The target is ATP phosphoribosyltransferase from Dikarya.

Target sequence: MSYKLIFYCPIKNTSNVLRGIFDKTTAGGIGNYTECYFKTKGVGSFKPSSEANPHIGEANKAEYVEEDKVELLTGGVDNTKKTVEVLKSVHPYEEVAYEVYRIEDF

Starting nanobody binder, numbered sequentially rather than by an antibody scheme: QVQLVETGGGLVQAGGSLRLSCATSGFDVEYFVVGWYRQAPGKERELVASIYNEDNIEYADSVKGRFTISRDNAKNTISLEMNSLKPDDTAVYYCNIEKNRPGRGDNWGQGTQVTVSS

Here is the predicted structure of the unmutated complex.
């Protein structure tokens, strides 16, 4: 059972995050190749919530960051859970944008 | 719980040298963008040197060739070797790690004072 992990991070951090994942997990394996990934440069966008005090005037300004969208394969459930745990531990943000997709074996 | 403690500051004559050290805990310095910043009285905090990764280190133009940033992954420390010090280098020096949302958050220590007398 294989999964695809997709995560987003600022472009200046991508190599560090990947180094942490590859140092601590077996993610990114394809046959006899290791540390395989694909990345696409883009622009991340977010707008701070006014949840704490929605009537404060500086809330709701959009922010833009140059980011990489990074994709790599992971193994079974435990391997994938470990990889996500490592991603969070080395990622510059406390709330990490990521997705995990289950991959069929055709 | 990221903690950063700067040491090594002091009073030094122009042309002298100092070595600053930043002890860190709560994260592995190897996997983060880390740097040294400084703030002189009445001025904004400015970047001095930053390690993005093993292959990408950046220095402010004012310190190139005189300052060297390094990290020791085993000791979880970041260092700044300062040579050929000038009175204009007088400031409080802070280490920092990028570990927050974009445009937010600082992991700053209390800083260490560097004073360069002429």
């Amino acid at each position: 059972m294989s999964y695809k992990l997709i995560f987003y991070c600022p472009i200046k951090n991508t190599s560090n995050v990947l180094r942490g994942i590859f140092d601590k997990t077996t993610a990114g394996g394809i046959g006899n190749y290791t540390e395989c990934y694909f990345k696409t440069k883009g622009v991340g966008s977010f707008k701070p919530s006014s949840e704490a005090n929605p009537h404060i005037g500086e809330a709701n300004k959009a922010e833009y960051v140059e980011e990489d969208k990074v994709e790599l394969l992971t193994g079974g459930v435990d391997n994938t859970k470990k990889t996500v745990e490592v991603l969070k531990s080395v990622h510059p943000y406390e709330e990490v944008a990521y997705e995990v997709y289950r991959i069929e074996d055709f | 719980q990221v903690q950063l403690v700067e040491t090594g500051g002091g009073l030094v004559q122009a042309g002298g040298s100092l070595r600053l050290s930043c002890a860190t805990s709560g994260f592995d310095v190897e996997y983060f963008v880390v740097g040294w910043y400084r703030q002189a009285p009445g001025k904004e905090r400015e970047l001095v040197a930053s390690i993005y990764n093993e292959d990408n280190i950046e220095y402010a133009d004012s310190v190139k060739g005189r300052f060297t940033i390094s990290r020791d992954n085993a000791k979880n420390t970041i260092s700044l070797e300062m040579n050929s010090l000038k009175p204009d280098d007088t400031a409080v020096y802070y280490c920092n790690i990028e570990k927050n949302r974009p445009g937010r958050g600082d992991n700053w220590g209390q800083g260490t004072q560097v004073t360069v007398s002429s």

All structures and outcomes here are computed predictions, untested by experiment.

## Variant 1: F32H

In which direction does F32H, in the binder's CDR1 loop, push predicted binding?

Result: Sharply downward from the starting design. F32 rests against target V90, whereas with histidine the binder cannot be placed reliably. A more polar ring is probably a poor partner for the greasy valine side chain. F32 stays.

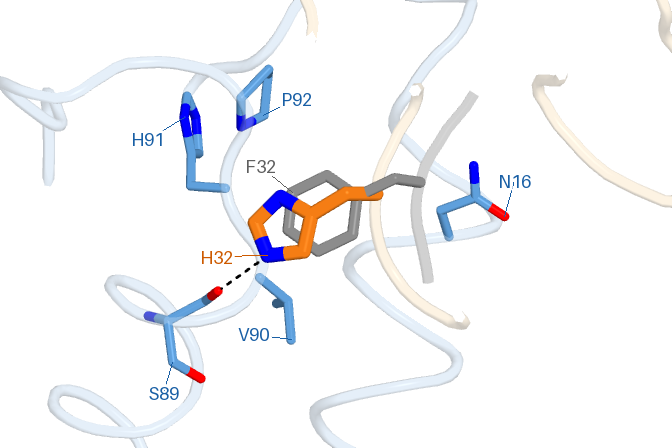
F32H near target N16, V90 and P92, with the old side chain in gray, the new one in orange and target residues in blue. The close-ups each come from a single predicted structure, whose polar contacts are dashed; the text goes by what most predictions agree on, which may be fewer bonds.

## Variant 2: Y52V/N100D

Does Y52V/N100D weaken or strengthen the modelled association with the target?

Result: It strengthens it greatly. In CDR2, V52 keeps the tyrosine's packing against target K12 and its backbone hydrogen bond to target N16. Binder V33 now packs against K12 too, perhaps because the smaller residue leaves room. In CDR3, D100 gives up the asparagine's backbone hydrogen bond to target P92 and only grazes target P92, Y93 and E94.

Neither change can be credited alone. Both are carried forward in the best design so far.

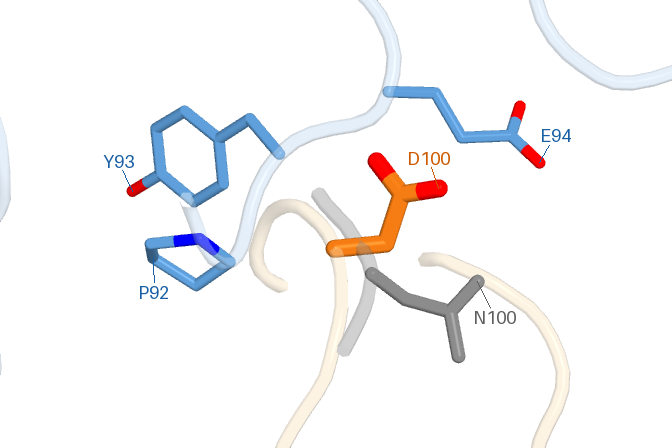
N100D beside target P92, Y93 and E94.

## Variant 3: Y31F

Is Y31F predicted to be affinity-enhancing, affinity-reducing or neutral?

Result: Affinity-reducing. In CDR1, Y31 lies against the target's helical residues R19, G20, K24 and V90, and hydrogen-bonds to target D23. Phenylalanine preserves the packing but lacks the hydroxyl for that bond, which suggests that the bond adds something beyond the ring's fit. Y31 stays.

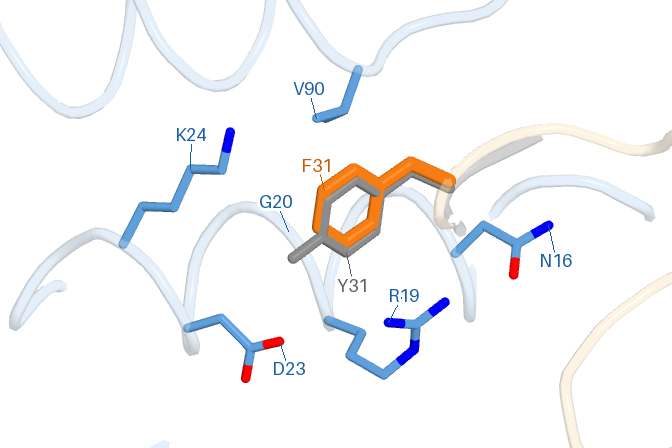
Y31F with target R19, G20, D23, K24 and V90.

## Variant 4: V52I/D100A/R104V

Does V52I/D100A/R104V weaken predicted binding?

Result: Yes, severely. I52 keeps the valine's contacts with target K12 and N16. A100 packs against target P10 and Y93, where aspartate only skims the surface. Binder R104 brushes target I56 and E94, and V104 brushes only E94. These contacts do not explain so large a loss, and none of the changes is kept.

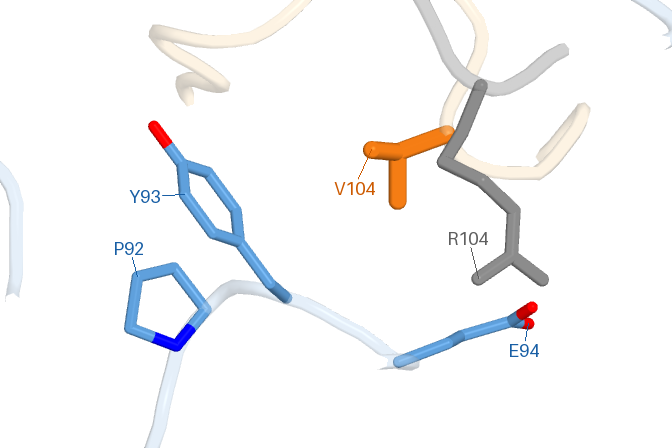
R104V near target P92, Y93 and E94, with the old binder laid onto the new pose.

## Variant 5: D28P/V52A

What happens to predicted affinity with D28P/V52A?

Result: It falls. In CDR1, D28 forms a salt bridge with target K24, while uncharged proline makes only faint contact with target S89 and V90. A52 retains the backbone bond to target N16 but stops packing against target K12. The lost charge pair is a plausible cause, though the effects cannot be separated. Both changes are dropped.

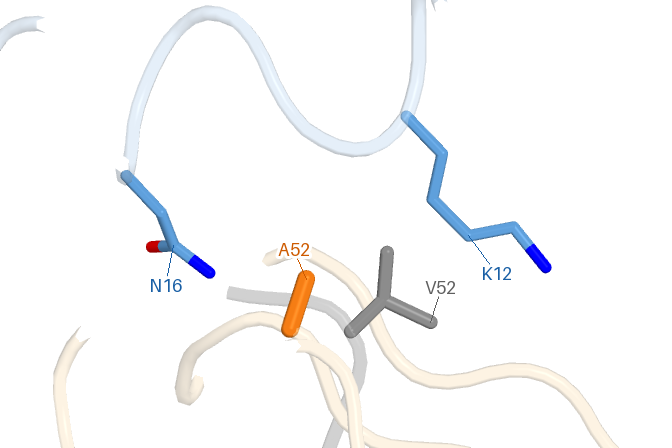
V52A beside target K12 and N16.

## Variant 6: Y31N

Is Y31N bad news for modelled binding?

Result: Yes, very bad news. Tyrosine covers the target patch around G20 and V90 and bonds to target D23, but with asparagine no dependable arrangement of the complex emerges. Although an amide can form hydrogen bonds, it probably lacks the reach and broad surface needed here. Y31 stays.

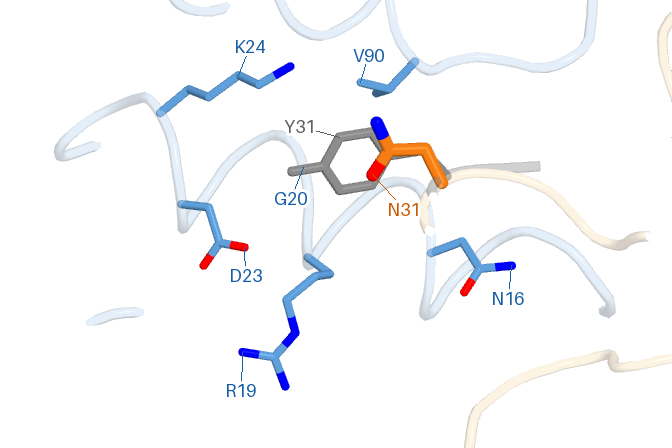
Y31N with target R19, G20, D23, K24 and V90.

## Variant 7: Y31F/G103R/G105D

Which way does Y31F/G103R/G105D move predicted binding?

Result: Downward. F31 again keeps the ring packing and loses the bond to target D23. In CDR3, neither glycine has a lasting contact with the target; R103 gains a salt bridge with target E94, while D105 gains nothing. The added bridge apparently does not make up for the other changes, and the variant is set aside.

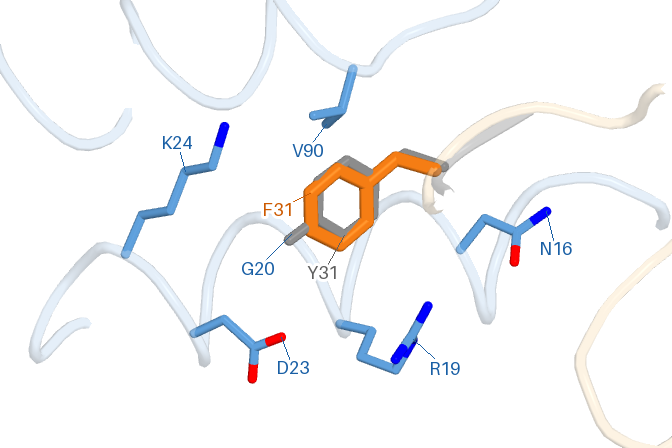
Y31F among target N16, R19, G20, D23, K24 and V90.

## Variant 8: F32N/V33I/K99D

Does F32N/V33I/K99D loosen or tighten the computed association?

Result: It loosens it greatly. N32 gives up the phenylalanine's packing against target V90 and merely grazes target N16. Binder position 33 still packs against target K12, and position 99 still brushes target P92. The binder also shifts, and its R101 loses its packing against target F46.

As with F32H, a polar residue at 32 may be to blame, but it is not isolated here. Nothing is carried forward.

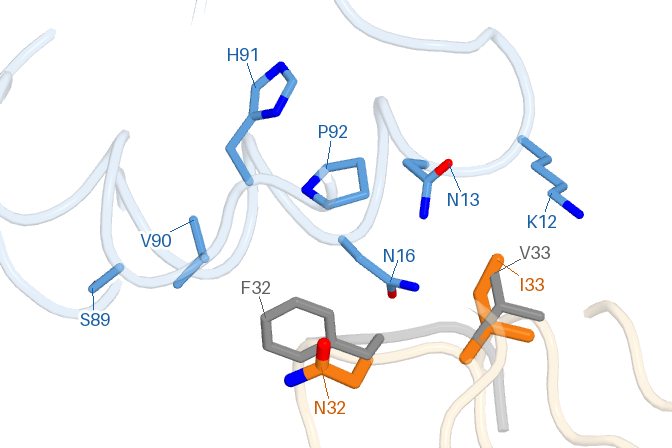
V33I and F32N with target K12, N16, V90 and P92.

## Variant 9: Y31W/N53I/E98Q

Does Y31W/N53I/E98Q count as enhancing, reducing or neutral for predicted affinity?

Result: Strongly reducing. In the best design so far, Y31 bonds to target D23, binder N53 lightly touches target S15 and N16, and binder E98 forms a salt bridge with target K12. The variant has no trustworthy placement. Tryptophan's bulk or glutamine's lack of charge could each contribute, as could I53, and all are discarded.

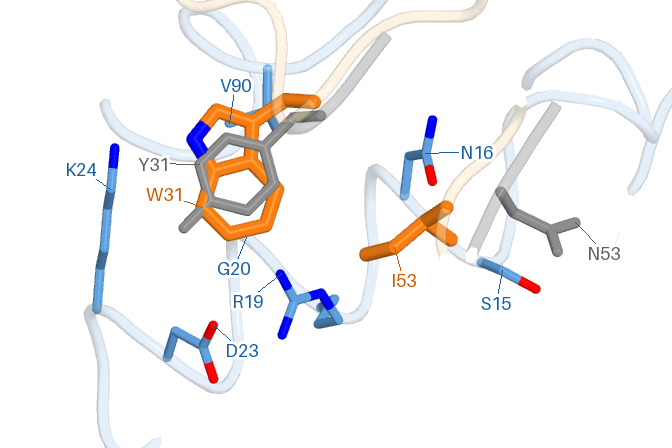
Y31W and N53I with target S15, N16, D23 and V90.

## Variant 10: E30Q/Y31N/R101Y

Is E30Q/Y31N/R101Y expected to weaken binding?

Result: Yes, by a wide margin. Binder E30 sits near the like-charged target D23, and binder R101 lies against target F46 and Y93. Glutamine should ease that repulsion, but the new complex is too uncertain for its contacts to be read. Y31N is very damaging alone, so little can be learned about its companions. None is kept.

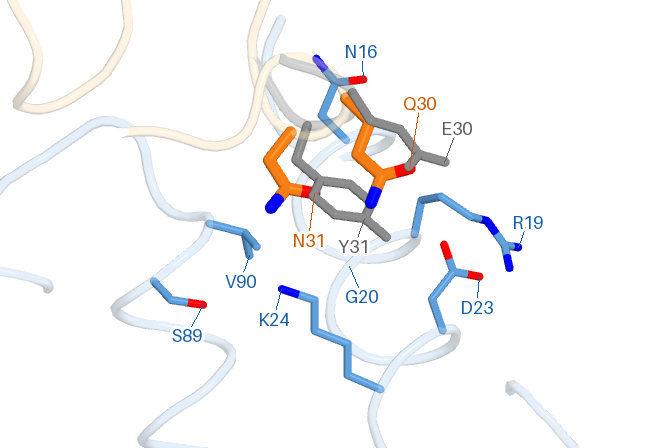
Y31N and E30Q near target D23, K24 and V90, with the variant laid onto the earlier design's pose.

## Variant 11: D28E

How does predicted affinity respond to D28E?

Result: It rises. Both aspartate and glutamate form a salt bridge with target K24. Glutamate carries the same charge on a side chain one carbon longer, which may let it meet the lysine with less strain. E28 joins V52 and D100 in the best design so far.

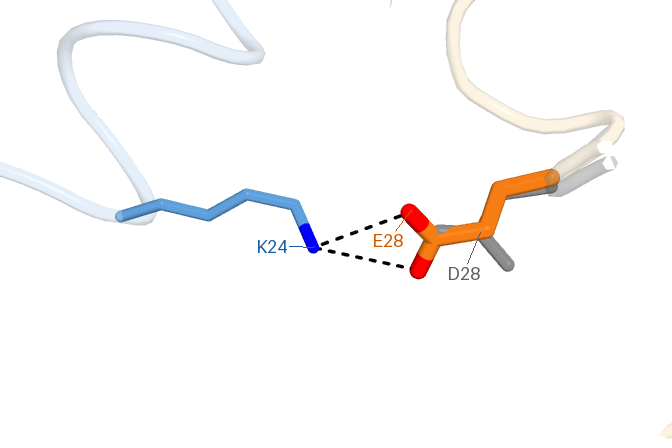
D28E beside target K24.

## Variant 12: P102G

Does P102G spell trouble for predicted binding?

Result: No, it is neither good nor bad. In CDR3, P102 has only a glancing contact with target Y93, and G102 an equally light one with target E94. Neither the proline's surface nor its stiffness seems to matter much here. With no clear gain, P102 stays.

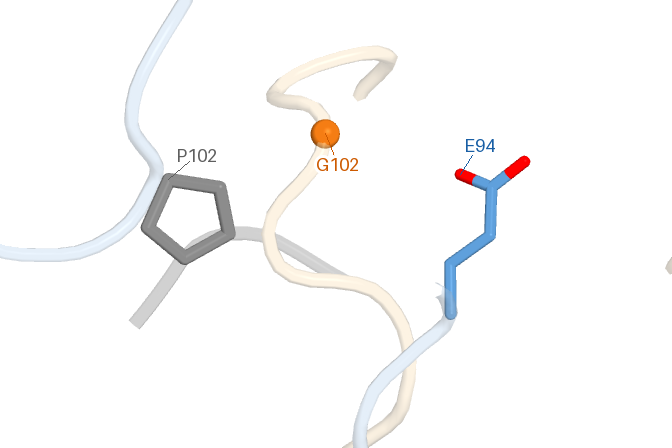
P102G near target E94, with the old binder laid onto the new pose.

## Variant 13: Y31D/N53S

In which direction does Y31D/N53S push modelled binding?

Result: Steeply downward. In the best design so far, Y31 both packs against and bonds to target D23, and binder N53 hydrogen-bonds to target S15. The variant cannot be positioned with confidence. Aspartate removes the ring and would bring a negative charge near D23, a likely penalty, although N53S may add to it. Both are dropped.

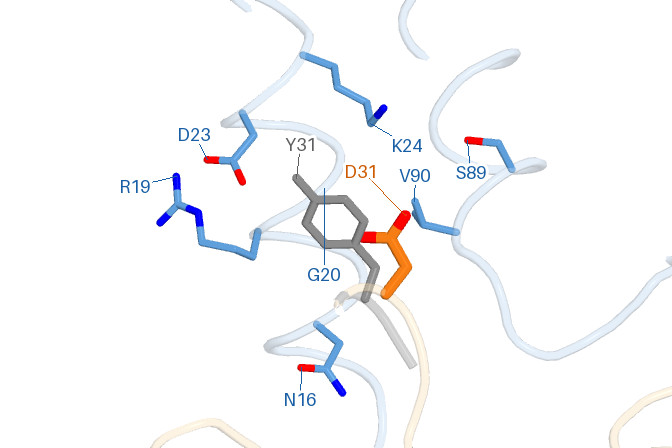
Y31D near target R19, D23, K24 and V90, with the variant laid onto the earlier design's pose.

## Variant 14: V52I/E98G/R101G

Does V52I/E98G/R101G weaken or strengthen the predicted association?

Result: It weakens it. I52 preserves the contacts with target K12 and N16. G98 loses the salt bridge to K12 and just brushes target P92, while G101 trades packing against target F46 and Y93 for faint contact with target I56 and Y93. The missing bridge or a floppier CDR3 could be responsible. The variant is not kept.

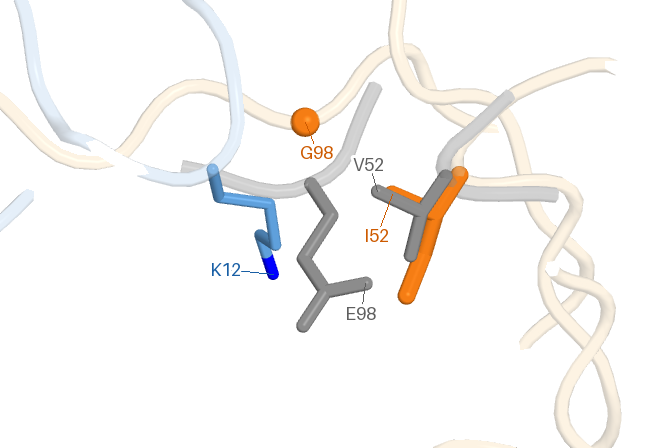
V52I and E98G beside target K12.

## Variant 15: E28D/Y31F/R101P

Is E28D/Y31F/R101P computed to be affinity-enhancing, affinity-reducing or neutral?

Result: Heavily affinity-reducing. D28 still pairs with target K24, and P101 packs against target F46 and Y93 as arginine does. F31 loses both packing and hydrogen bonding with target D23. D28 and F31 are each the poorer choice in single changes, so their costs may add up; proline's share is unknown. All are discarded.

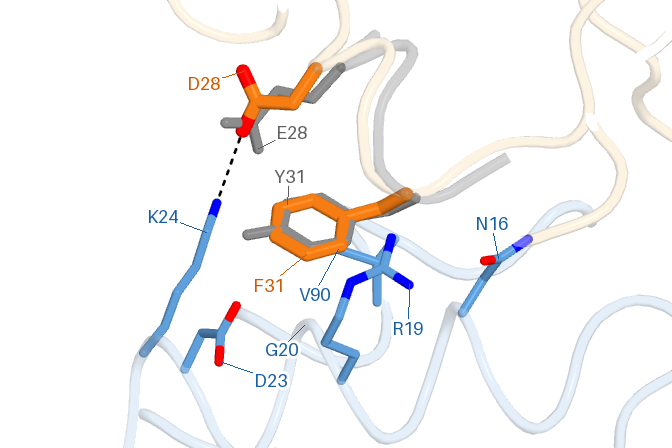
Y31F and E28D with target R19, D23, K24 and V90.

## Variant 16: V33I

Does V33I weaken modelled binding?

Result: No, it looks essentially unaffected. Isoleucine packs against target K12 as valine does, while binder V52 stops packing against that lysine. The larger side chain may simply redistribute the contact around K12. V33 stays.

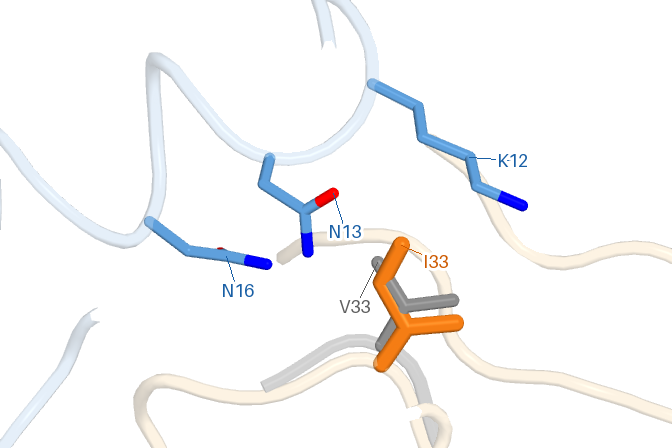
V33I with target K12, N13 and N16.

## Variant 17: R101E/P102S

What does R101E/P102S do to predicted affinity?

Result: It holds about steady. E101 gives up the arginine's packing against target F46 and Y93 and only grazes target E94. S102 replaces the proline's light touch on Y93 with a backbone hydrogen bond to E94. The binder shifts, and its V33 no longer packs against target K12. Gains and losses may cancel, and neither change is adopted.

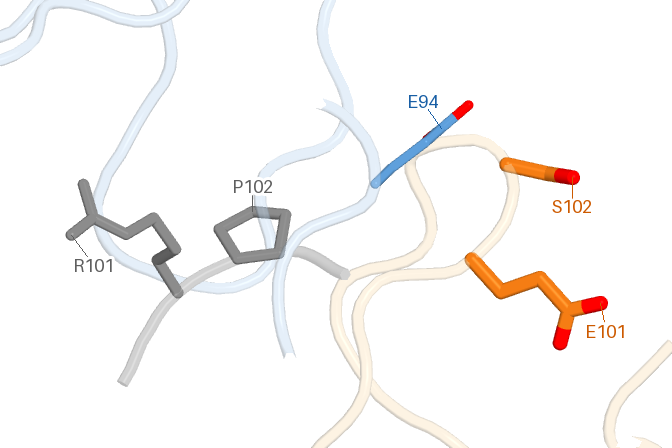
R101E and P102S near target E94, with the old binder laid onto the new pose.

## Variant 18: V34T

Is V34T bad news for computed binding?

Result: No, it makes little difference. Neither valine nor the similarly shaped, more polar threonine holds a contact with the target from this CDR1 position, which probably explains the tolerance. V34 stays.

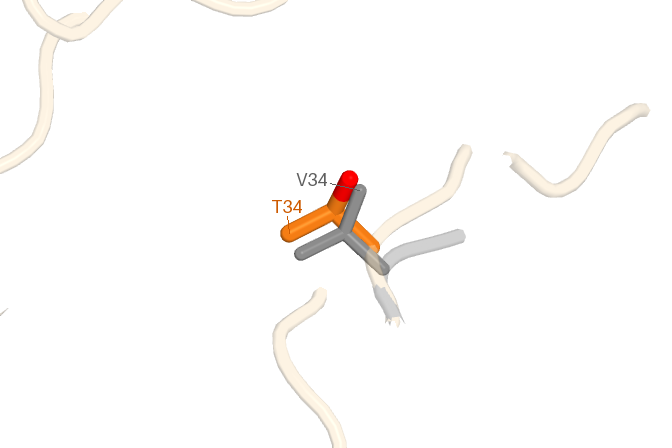
V34T, with no target residue close enough to be drawn.

## Variant 19: V33I/R101T/P102G

Which way does V33I/R101T/P102G push predicted binding?

Result: Upward. I33 keeps the packing against target K12, which binder V52 again loses. T101 gives up target F46 and Y93, G102 leaves Y93, and both only brush target E94. The binder settles into a shifted position, where its R104 gains a salt bridge with E94.

V33I and P102G are each about neutral alone, which points to R101T or to the combination. A reshaped CDR3 may be what brings R104 within reach. All three changes are kept.

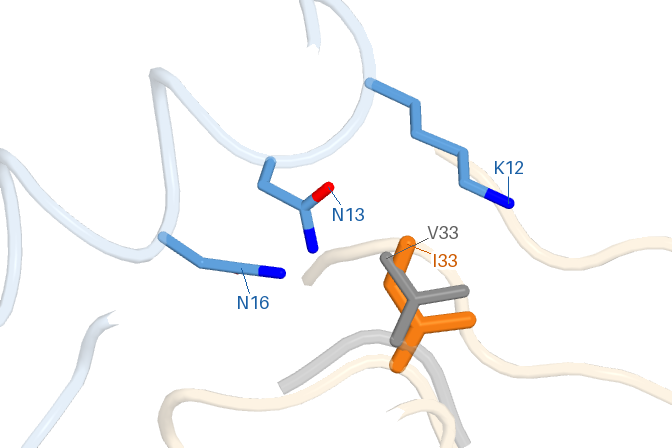
V33I beside target K12, N13 and N16.

## The resulting design

Variant 19 is the best design overall. It carries D28E/V33I/Y52V/N100D/R101T/P102G, has a confidently modelled interface, and is predicted to bind far better than the starting nanobody.

Final sequence: QVQLVETGGGLVQAGGSLRLSCATSGFEVEYFIVGWYRQAPGKERELVASIVNEDNIEYADSVKGRFTISRDNAKNTISLEMNSLKPDDTAVYYCNIEKDTGGRGDNWGQGTQVTVSS

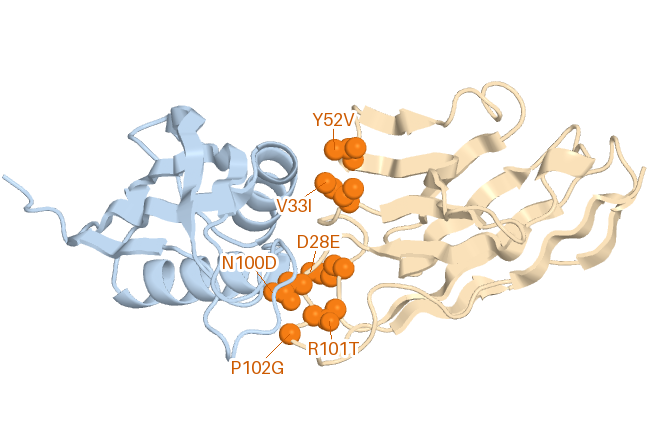
The whole final complex, with the target in pale blue, the binder in pale orange and side chains that differ from the start as orange spheres.

## What this target wants from a binder

The predictions favor aromatic residues in CDR1 against the target's helices. Tyrosine suits binder position 31, with a ring to cover target R19, G20, K24 and V90 and a hydroxyl for target D23. Phenylalanine at 32 gives V90 a nonpolar partner.

They also favor matched charges: binder E28, in preference to aspartate, for target K24, binder E98 for target K12, and binder R104 for target E94. Only position 28 is tested alone. Valine or isoleucine at binder position 33 packs against K12, while in CDR2 the V52 backbone bonds to target N16 and binder N53 bonds to target S15.

In the final CDR3, D100 lies against target H55, Y93 and E94 and shares a backbone hydrogen bond with target P92. Binder positions 101 and 102 can be small, since packing against target F46 appears dispensable.

The predictions argue against replacing binder Y31, even with phenylalanine, and against polar residues at 32. Variants that remove the charge at binder position 28, 98 or 104 also fare worse, though always alongside other changes.